The target is a bacterial PDZ domain-containing protein.

Target sequence: MSLSLEGIGALLTSDCIYTSISSLVPGGPAEKSKTIQAEDRIVAVGQEKDIELTDVIGWRIDDVVNLIRGPKGTKVKLEIIPASSPDNETEIIEITRGNV

Starting minibinder sequence: SLPRYFAVGASFPGIVAAAKRLYRRKGGRLSRAELLYILVDAAGEEYRREAERAVEEFFRELAEEENQ

Predicted complex (target, then binder):
Amino acid sequence: MSLSLEGIGALLTSDCIYTSISSLVPGGPAEKSKTIQAEDRIVAVGQEKDIELTDVIGWRIDDVVNLIRGPKGTKVKLEIIPASSPDNETEIIEITRGNV
Amino acid sequence: SLPRYFAVGASFPGIVAAAKRLYRRKGGRLSRAELLYILVDAAGEEYRREAERAVEEFFRELAEEENQ
């Protein structure tokens, strides 16, 4: 394997219509960013240059993962519903891809 | 039928660490078989033997904690 696709350092799973974060990898990009946590739900994904994010609600998790993976050092934008949000408001956060 | 699990940007030791966190967040309600499923689903079948060892080691650690 001559090219390694990286990600955010997270274990993801399906939760009804959402892709959700099951756990963060200790020391990984997502954890270090301090912008996302376990049980947050991913509702849209975008690449660094995208003005509009792609709505991924109801997508198969395989397809969502393919949007999140990318070359090391590139950035991925996520629109999330934070687990801590009482009114399901979303936030857009950005994580630099890496591996742990 | 268990859900699918995907590791995104993690080595096998990182996947094990993340799965241990998940186990504790669920209050220990995952069985050995479920934890093994999660590791193999996330890491790939080629990691099955390593995953089996990681699960055995983890449950040994848990048993030692209960005796503390």
């Amino acid at each position: 394997m001559s090219l390694s696709l990286e990600g955010i350092g997270a274990l993801l799973t399906s939760d009804c219509i959402y892709t959700s974060i099951s756990s963060l990898v200790p020391g990984g990009p997502a954890e270090k960013s301090k912008t996302i946590q376990a049980e947050d739900r991913i509702v849209a994904v975008g690449q660094e240059k995208d003005i509009e994010l792609t709505d991924v609600i109801g997508w198969r998790i395989d397809d969502v993962v393919n949007l999140i993976r990318g070359p090391k050092g590139t950035k991925v934008k996520l629109e999330i519903i934070p687990a801590s949000s009482p009114d399901n408001e979303t936030e857009i956060i950005e994580i630099t891809r890496g591996n742990v | 039928s268990l859900p699918r699990y995907f590791a995104v940007g993690a080595s096998f030791p990182g996947i094990v660490a993340a799965a241990k966190r998940l186990y504790r967040r669920k209050g220990g309600r995952l069985s050995r078989a479920e934890l093994l499923y999660i590791l193999v689903d996330a890491a790939g079948e080629e990691y099955r033997r390593e995953a089996e060892r990681a699960v055995e080691e983890f449950f040994r650690e848990l048993a030692e904690e209960e005796n503390q």

Every structure and outcome here comes from computation, and no affinity has been measured.

Binder P3 sits in a loop and only grazes target T13 and S14. What does the mutation P3Y do to the starting design, our baseline?

Prediction: Binding is reduced in the model. Y3 grazes the same two residues, so the contacts do not explain the loss. Proline may help by restraining the loop.

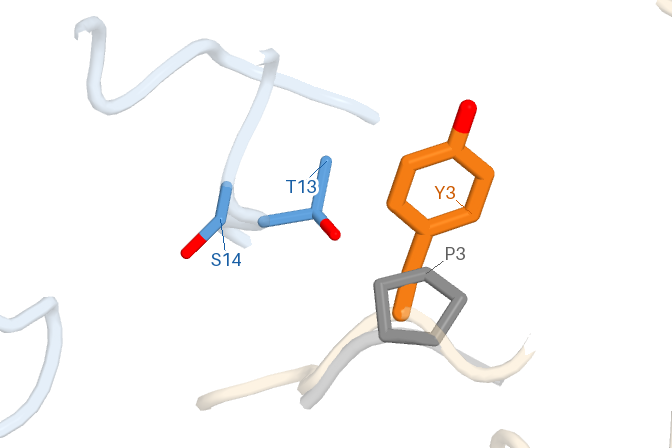
P3Y near target T13 and S14, with the old side chain gray, the new one orange and target residues blue. Dashes in these pictures mark polar contacts in a single prediction; the text counts only contacts that most of the models share.

Binder R25, in the first helix, rests against target A38. How does R25H fare?

Prediction: Predicted binding is sharply reduced, and the mutant has no reliable pose. Histidine is shorter than arginine and mostly neutral, so it may be a poor partner for a surface that includes the acidic target E39.

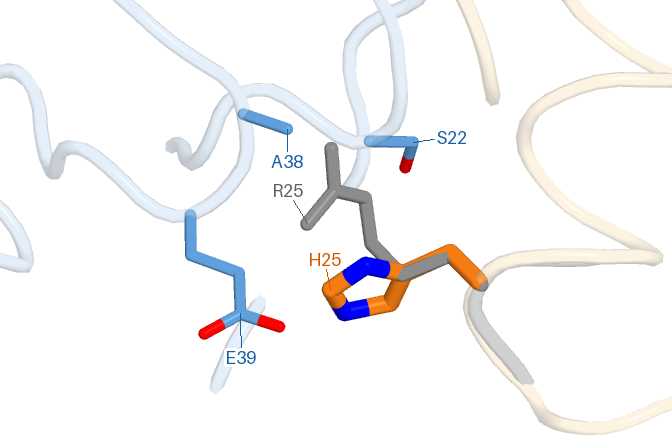
R25H laid onto the baseline pose, with target S22, A38 and E39.

Binder A10 lies in a loop, where its backbone hydrogen-bonds to target N99. What follows from A10R?

Prediction: Expected binding is greatly reduced. The model cannot place this mutant with confidence, perhaps because a long, charged side chain does not fit where a methyl group did.

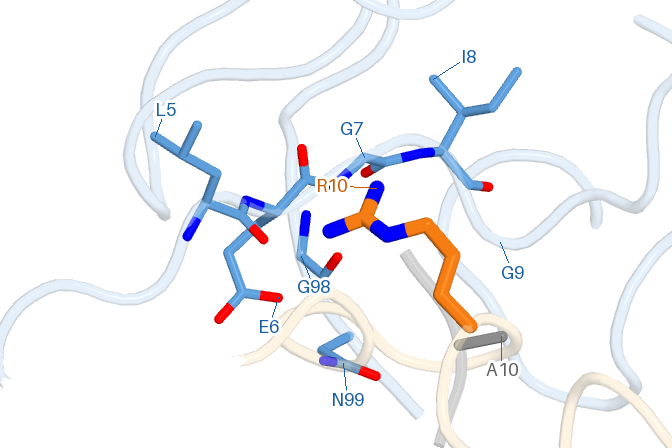
A10R laid onto the baseline pose, with target L5 through G9, G98 and N99.

What if the same alanine, with its backbone bond to target N99, takes the mutation A10L?

Prediction: Modelled binding is reduced. L10 keeps the bond and settles against target G9, A10 and V25, but binder A18 loses its contact with V25. The added bulk seems to come at the expense of the helix's fit.

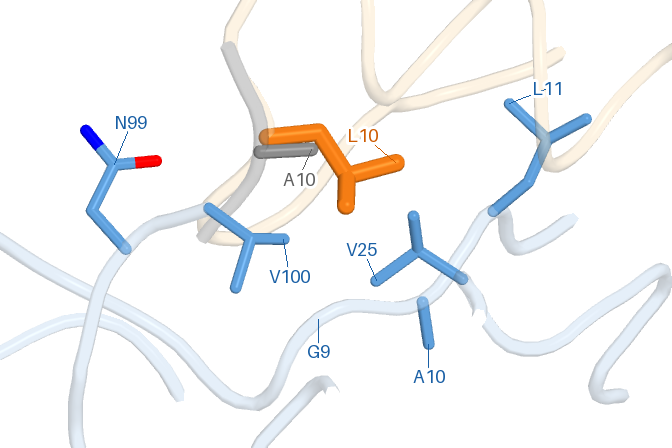
A10L among target G9, A10, L11, V25, N99 and V100.

A10G removes the methyl group from this N99-bonded binder residue. What is the effect?

Prediction: Here too, predicted binding is reduced. G10 only brushes target V100, the bond to N99 disappears, and binder S11 loses its hydrogen bonds to N99 and V100. Glycine probably leaves the loop too flexible to hold them.

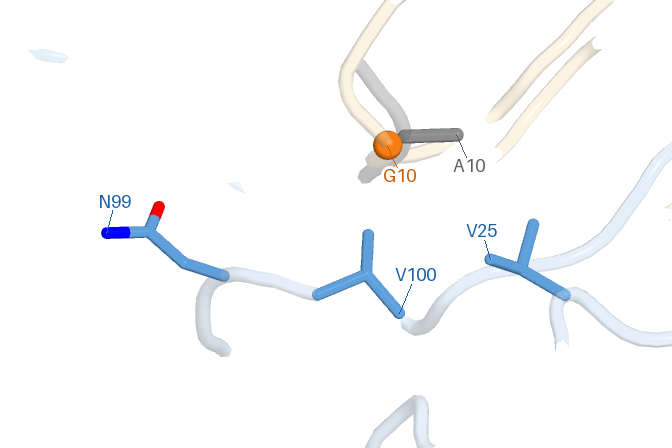
A10G near target V25, N99 and V100.

Binder S11, in the same loop, hydrogen-bonds to target N99 through its own backbone and also to the backbone of target V100. How does S11E compare?

Prediction: Predicted binding is improved, and S11E joins the baseline. E11 hydrogen-bonds to N99, lies against both N99 and V100, and makes a backbone-to-backbone bond with V100. The longer side chain likely covers more of this end of the target while remaining polar.

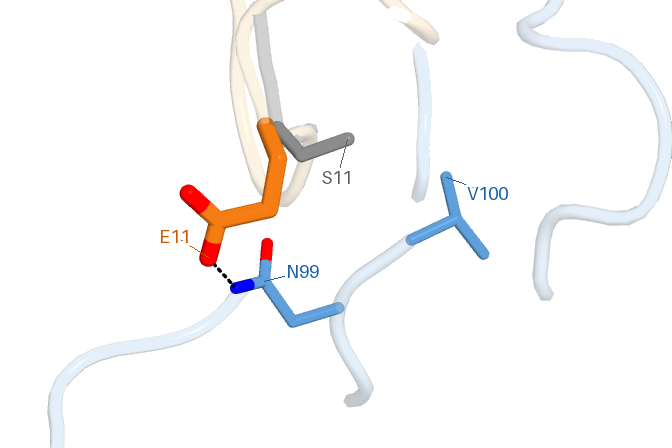
S11E beside target N99 and V100.

Binder G14, in the first helix, makes only glancing contact with target V25 and V100. What happens with G14E?

Prediction: Computed binding is much reduced. E14 presses against both valines, but three hydrogen bonds vanish: binder V8 to target I8, binder G9 to target V100, and binder A10 to target N99. The side chain appears to wedge the preceding strand and loop out of position.

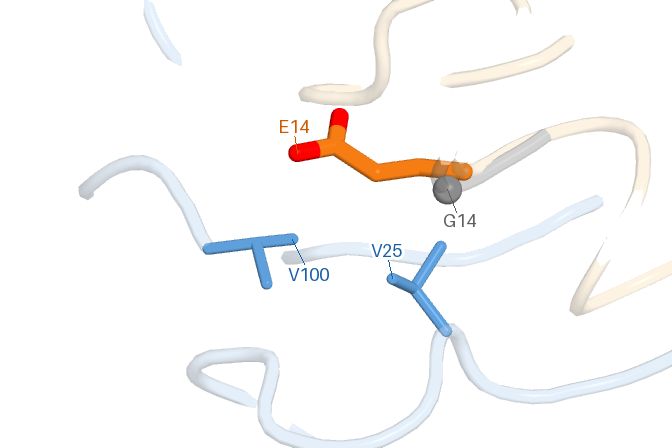
G14E beside target V25 and V100.

Binder A18, also in the first helix, touches target V25 and has a backbone hydrogen bond to target S23. What does A18Q do?

Prediction: The mutant's predicted binding is strongly reduced, with no dependable pose. The helix runs close to the target here, and glutamine is probably too long and polar for the space.

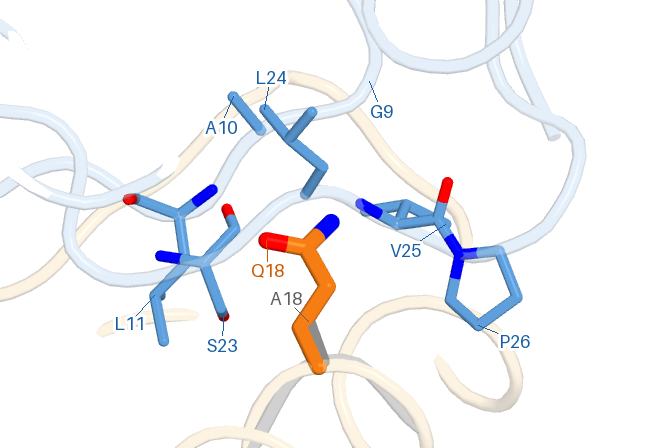
A18Q laid onto the baseline pose, with target G9 through L11 and S23 through P26.

In the present baseline, binder R25 lies against target A38 and E39 and forms a salt bridge with E39. How does R25L fare?

Prediction: Expected binding is heavily reduced, and the placement is uncertain. Leucine offers a nonpolar surface but cannot form a salt bridge, which suggests that arginine's charge and reach matter.

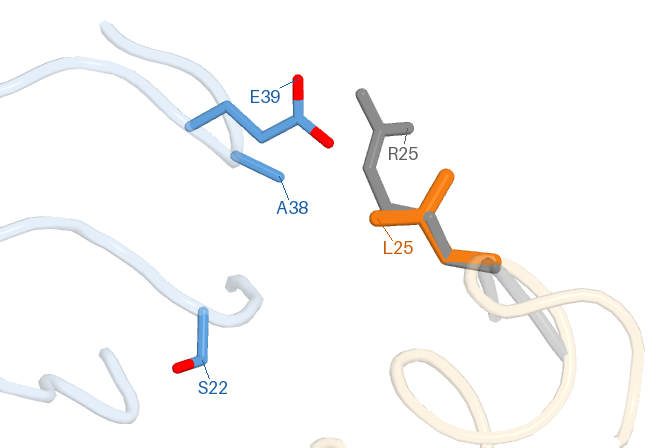
R25L laid onto the baseline pose, with target S22, A38 and E39.

Binder A10 still hydrogen-bonds to target N99 through its backbone. What results from A10V?

Prediction: Binding is reduced by a wide margin in the model. V10 contacts target G9, V25 and V100, but the bond to N99 is gone. Taken with arginine, leucine and glycine, this suggests the loop needs a residue that is small yet stiffer than glycine.

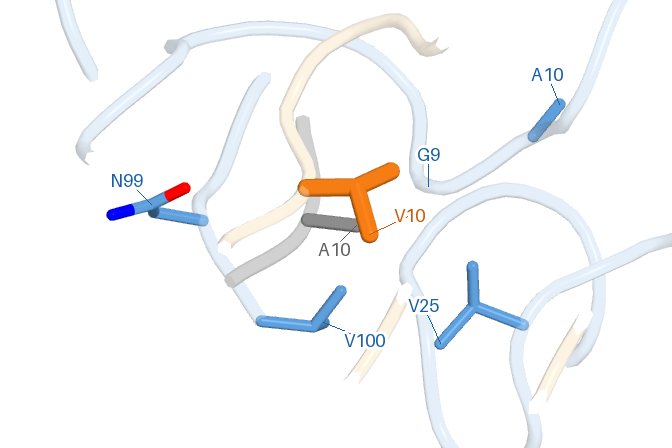
A10V among target G9, A10, V25, N99 and V100.

R25Y puts an aromatic ring in place of the binder arginine that touches target A38 and pairs with E39. What is the outcome?

Prediction: Predicted binding is greatly reduced, and no convincing pose emerges. Tyrosine can donate a hydrogen bond, but like histidine and leucine it lacks a long, flexible, positively charged side chain, the probable requirement here.

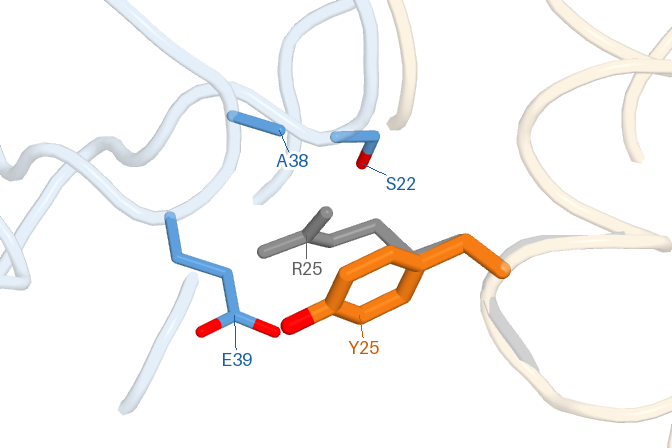
R25Y laid onto the baseline pose, with target S22, A38 and E39.

Binder E34, in the second helix, has no consistent contact with the target. What comes of E34D?

Prediction: Modelled binding is improved, so the baseline now carries S11E and E34D. D34 makes no lasting contact either. Elsewhere, binder A18 gains contact with target L11, while binder Y5 loses L11 and binder R25 loses target A38. A small shift in how the binder sits is possible, but these contacts do not establish the cause.

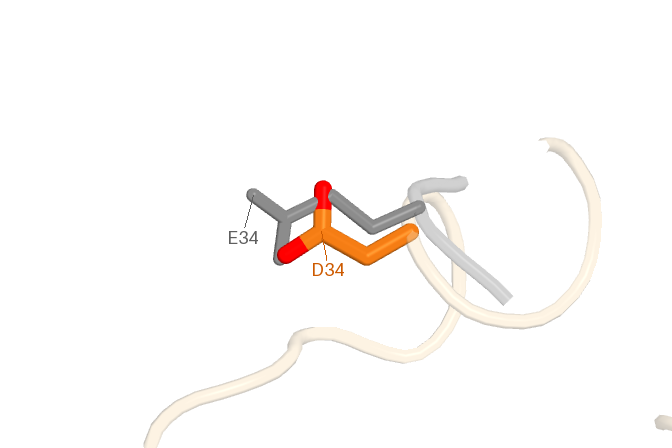
E34D, with no target residue close enough to be drawn.

Binder E11 lies against target N99 and V100 and hydrogen-bonds to N99. What does reversing its charge with E11K do?

Prediction: Computed binding is sharply reduced, and the mutant cannot be placed reliably. Serine and glutamate can both accept hydrogen bonds through their side chains, whereas charged lysine cannot. That difference, or the positive charge itself, may be responsible.

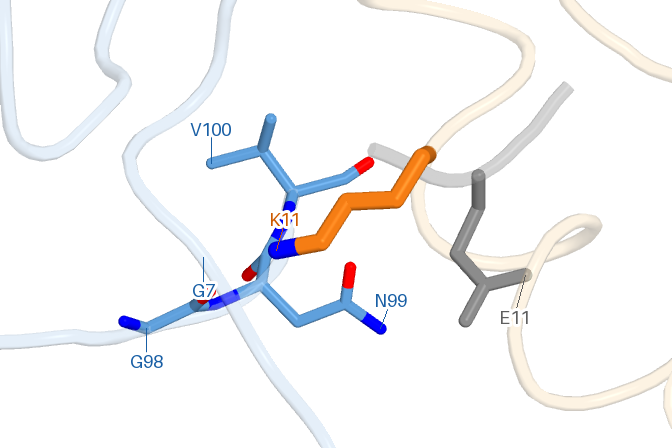
E11K laid onto the baseline pose, with target G7, G98, N99 and V100.

Binder A19, in the first helix, just skims target L11. How does A19S compare?

Prediction: Predicted binding is essentially unchanged, and the mutation is not carried forward. S19 skims L11 in the same way, so the added hydroxyl seems to have little to gain or disturb.

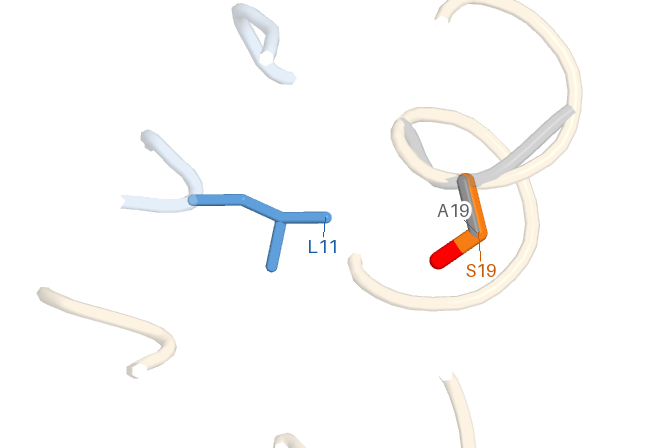
A19S near target L11.

Binder G14 remains in light contact with target V25 and V100. What happens with G14L?

Prediction: Expected binding is much reduced. L14 packs against both valines, and binder Y5, V8 and A10 pick up target L11, G7 and V25, respectively. However, binder V8 loses target I68, binder A18 loses target L11, and binder G9 loses its backbone bond to target V100. Since charged glutamate and nonpolar leucine both break that bond, size is the likely problem.

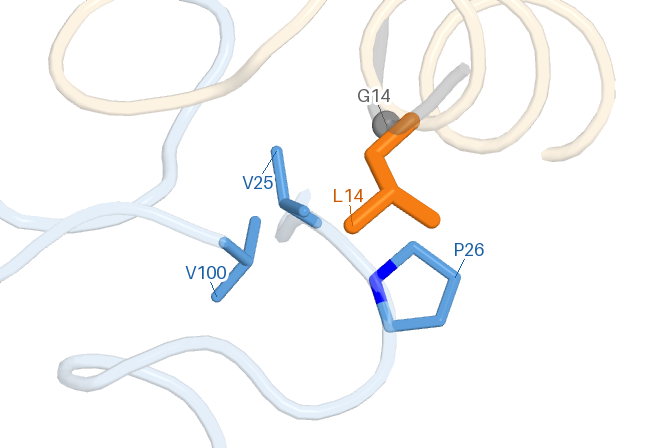
G14L beside target V25, P26 and V100.

Binder A18 now touches target L11 as well as V25, and keeps its backbone bond to target S23. What does A18Q do on this baseline?

Prediction: Once more, predicted binding is strongly reduced and the pose is unresolved. The same result on two baselines supports the idea that glutamine does not fit this close, nonpolar contact.

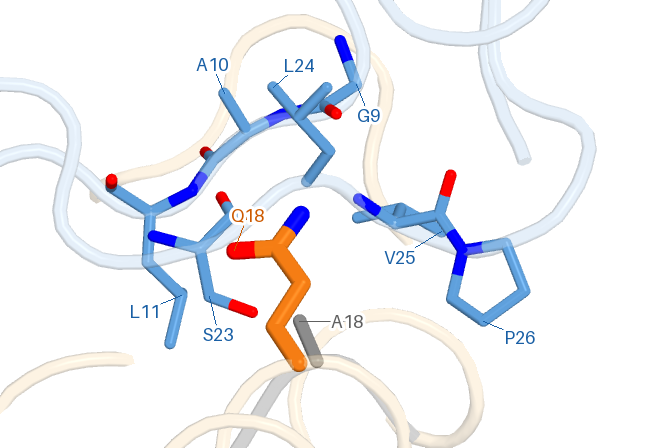
A18Q laid onto the updated baseline pose, with target G9 through L11 and S23 through P26.

The best design overall carries S11E and E34D. Its predicted binding is greatly improved over the start, and its interface is modelled with confidence.

Final sequence: SLPRYFAVGAEFPGIVAAAKRLYRRKGGRLSRADLLYILVDAAGEEYRREAERAVEEFFRELAEEENQ

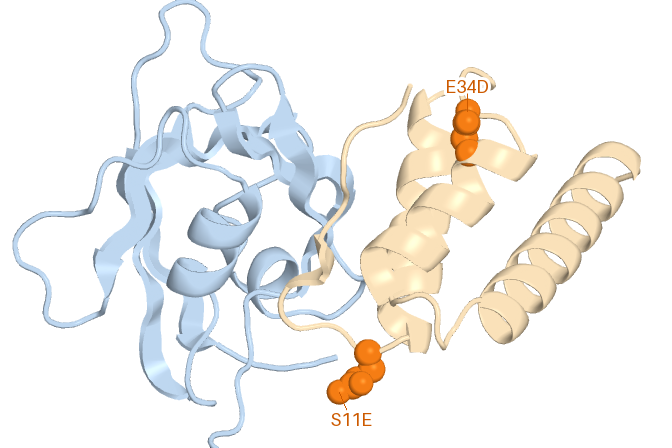
The final complex, with the target pale blue, the binder pale orange and the side chains that differ from the start as orange spheres.

The predictions favor a binder that pairs a short strand with the target's backbone and fills the adjacent nonpolar surface. Binder F6 hydrogen-bonds to target L12 and packs against I61, D62 and V65. Binder V8 bonds to the backbone of target I8, G9 and A10 and packs against L12, V65 and I68. Neither was mutated, so the case for hydrophobic side chains at these positions rests on the modelled structure.

In the following loop, binder G9, A10 and E11 hold target N99 and V100. Alanine is favored at position 10 over both glycine and the larger residues tried. At position 11, glutamate is preferred to serine, and lysine is best avoided.

Along the first helix, the predictions favor little bulk near target V25, with glycine at binder position 14 and alanine at 18, while position 19 accepts alanine or serine. Binder R21 and R25 supply long, positive side chains for salt bridges with target E31 and E39. R21 is untested, but histidine, leucine and tyrosine are all strongly disfavored at 25. Away from the interface, proline is preferred to tyrosine at binder position 3 and aspartate to glutamate at 34, for unclear reasons. Above all, avoid adding bulk at binder positions 10 and 14, where new side-chain contacts come with the loss of existing ones and weaker predicted binding.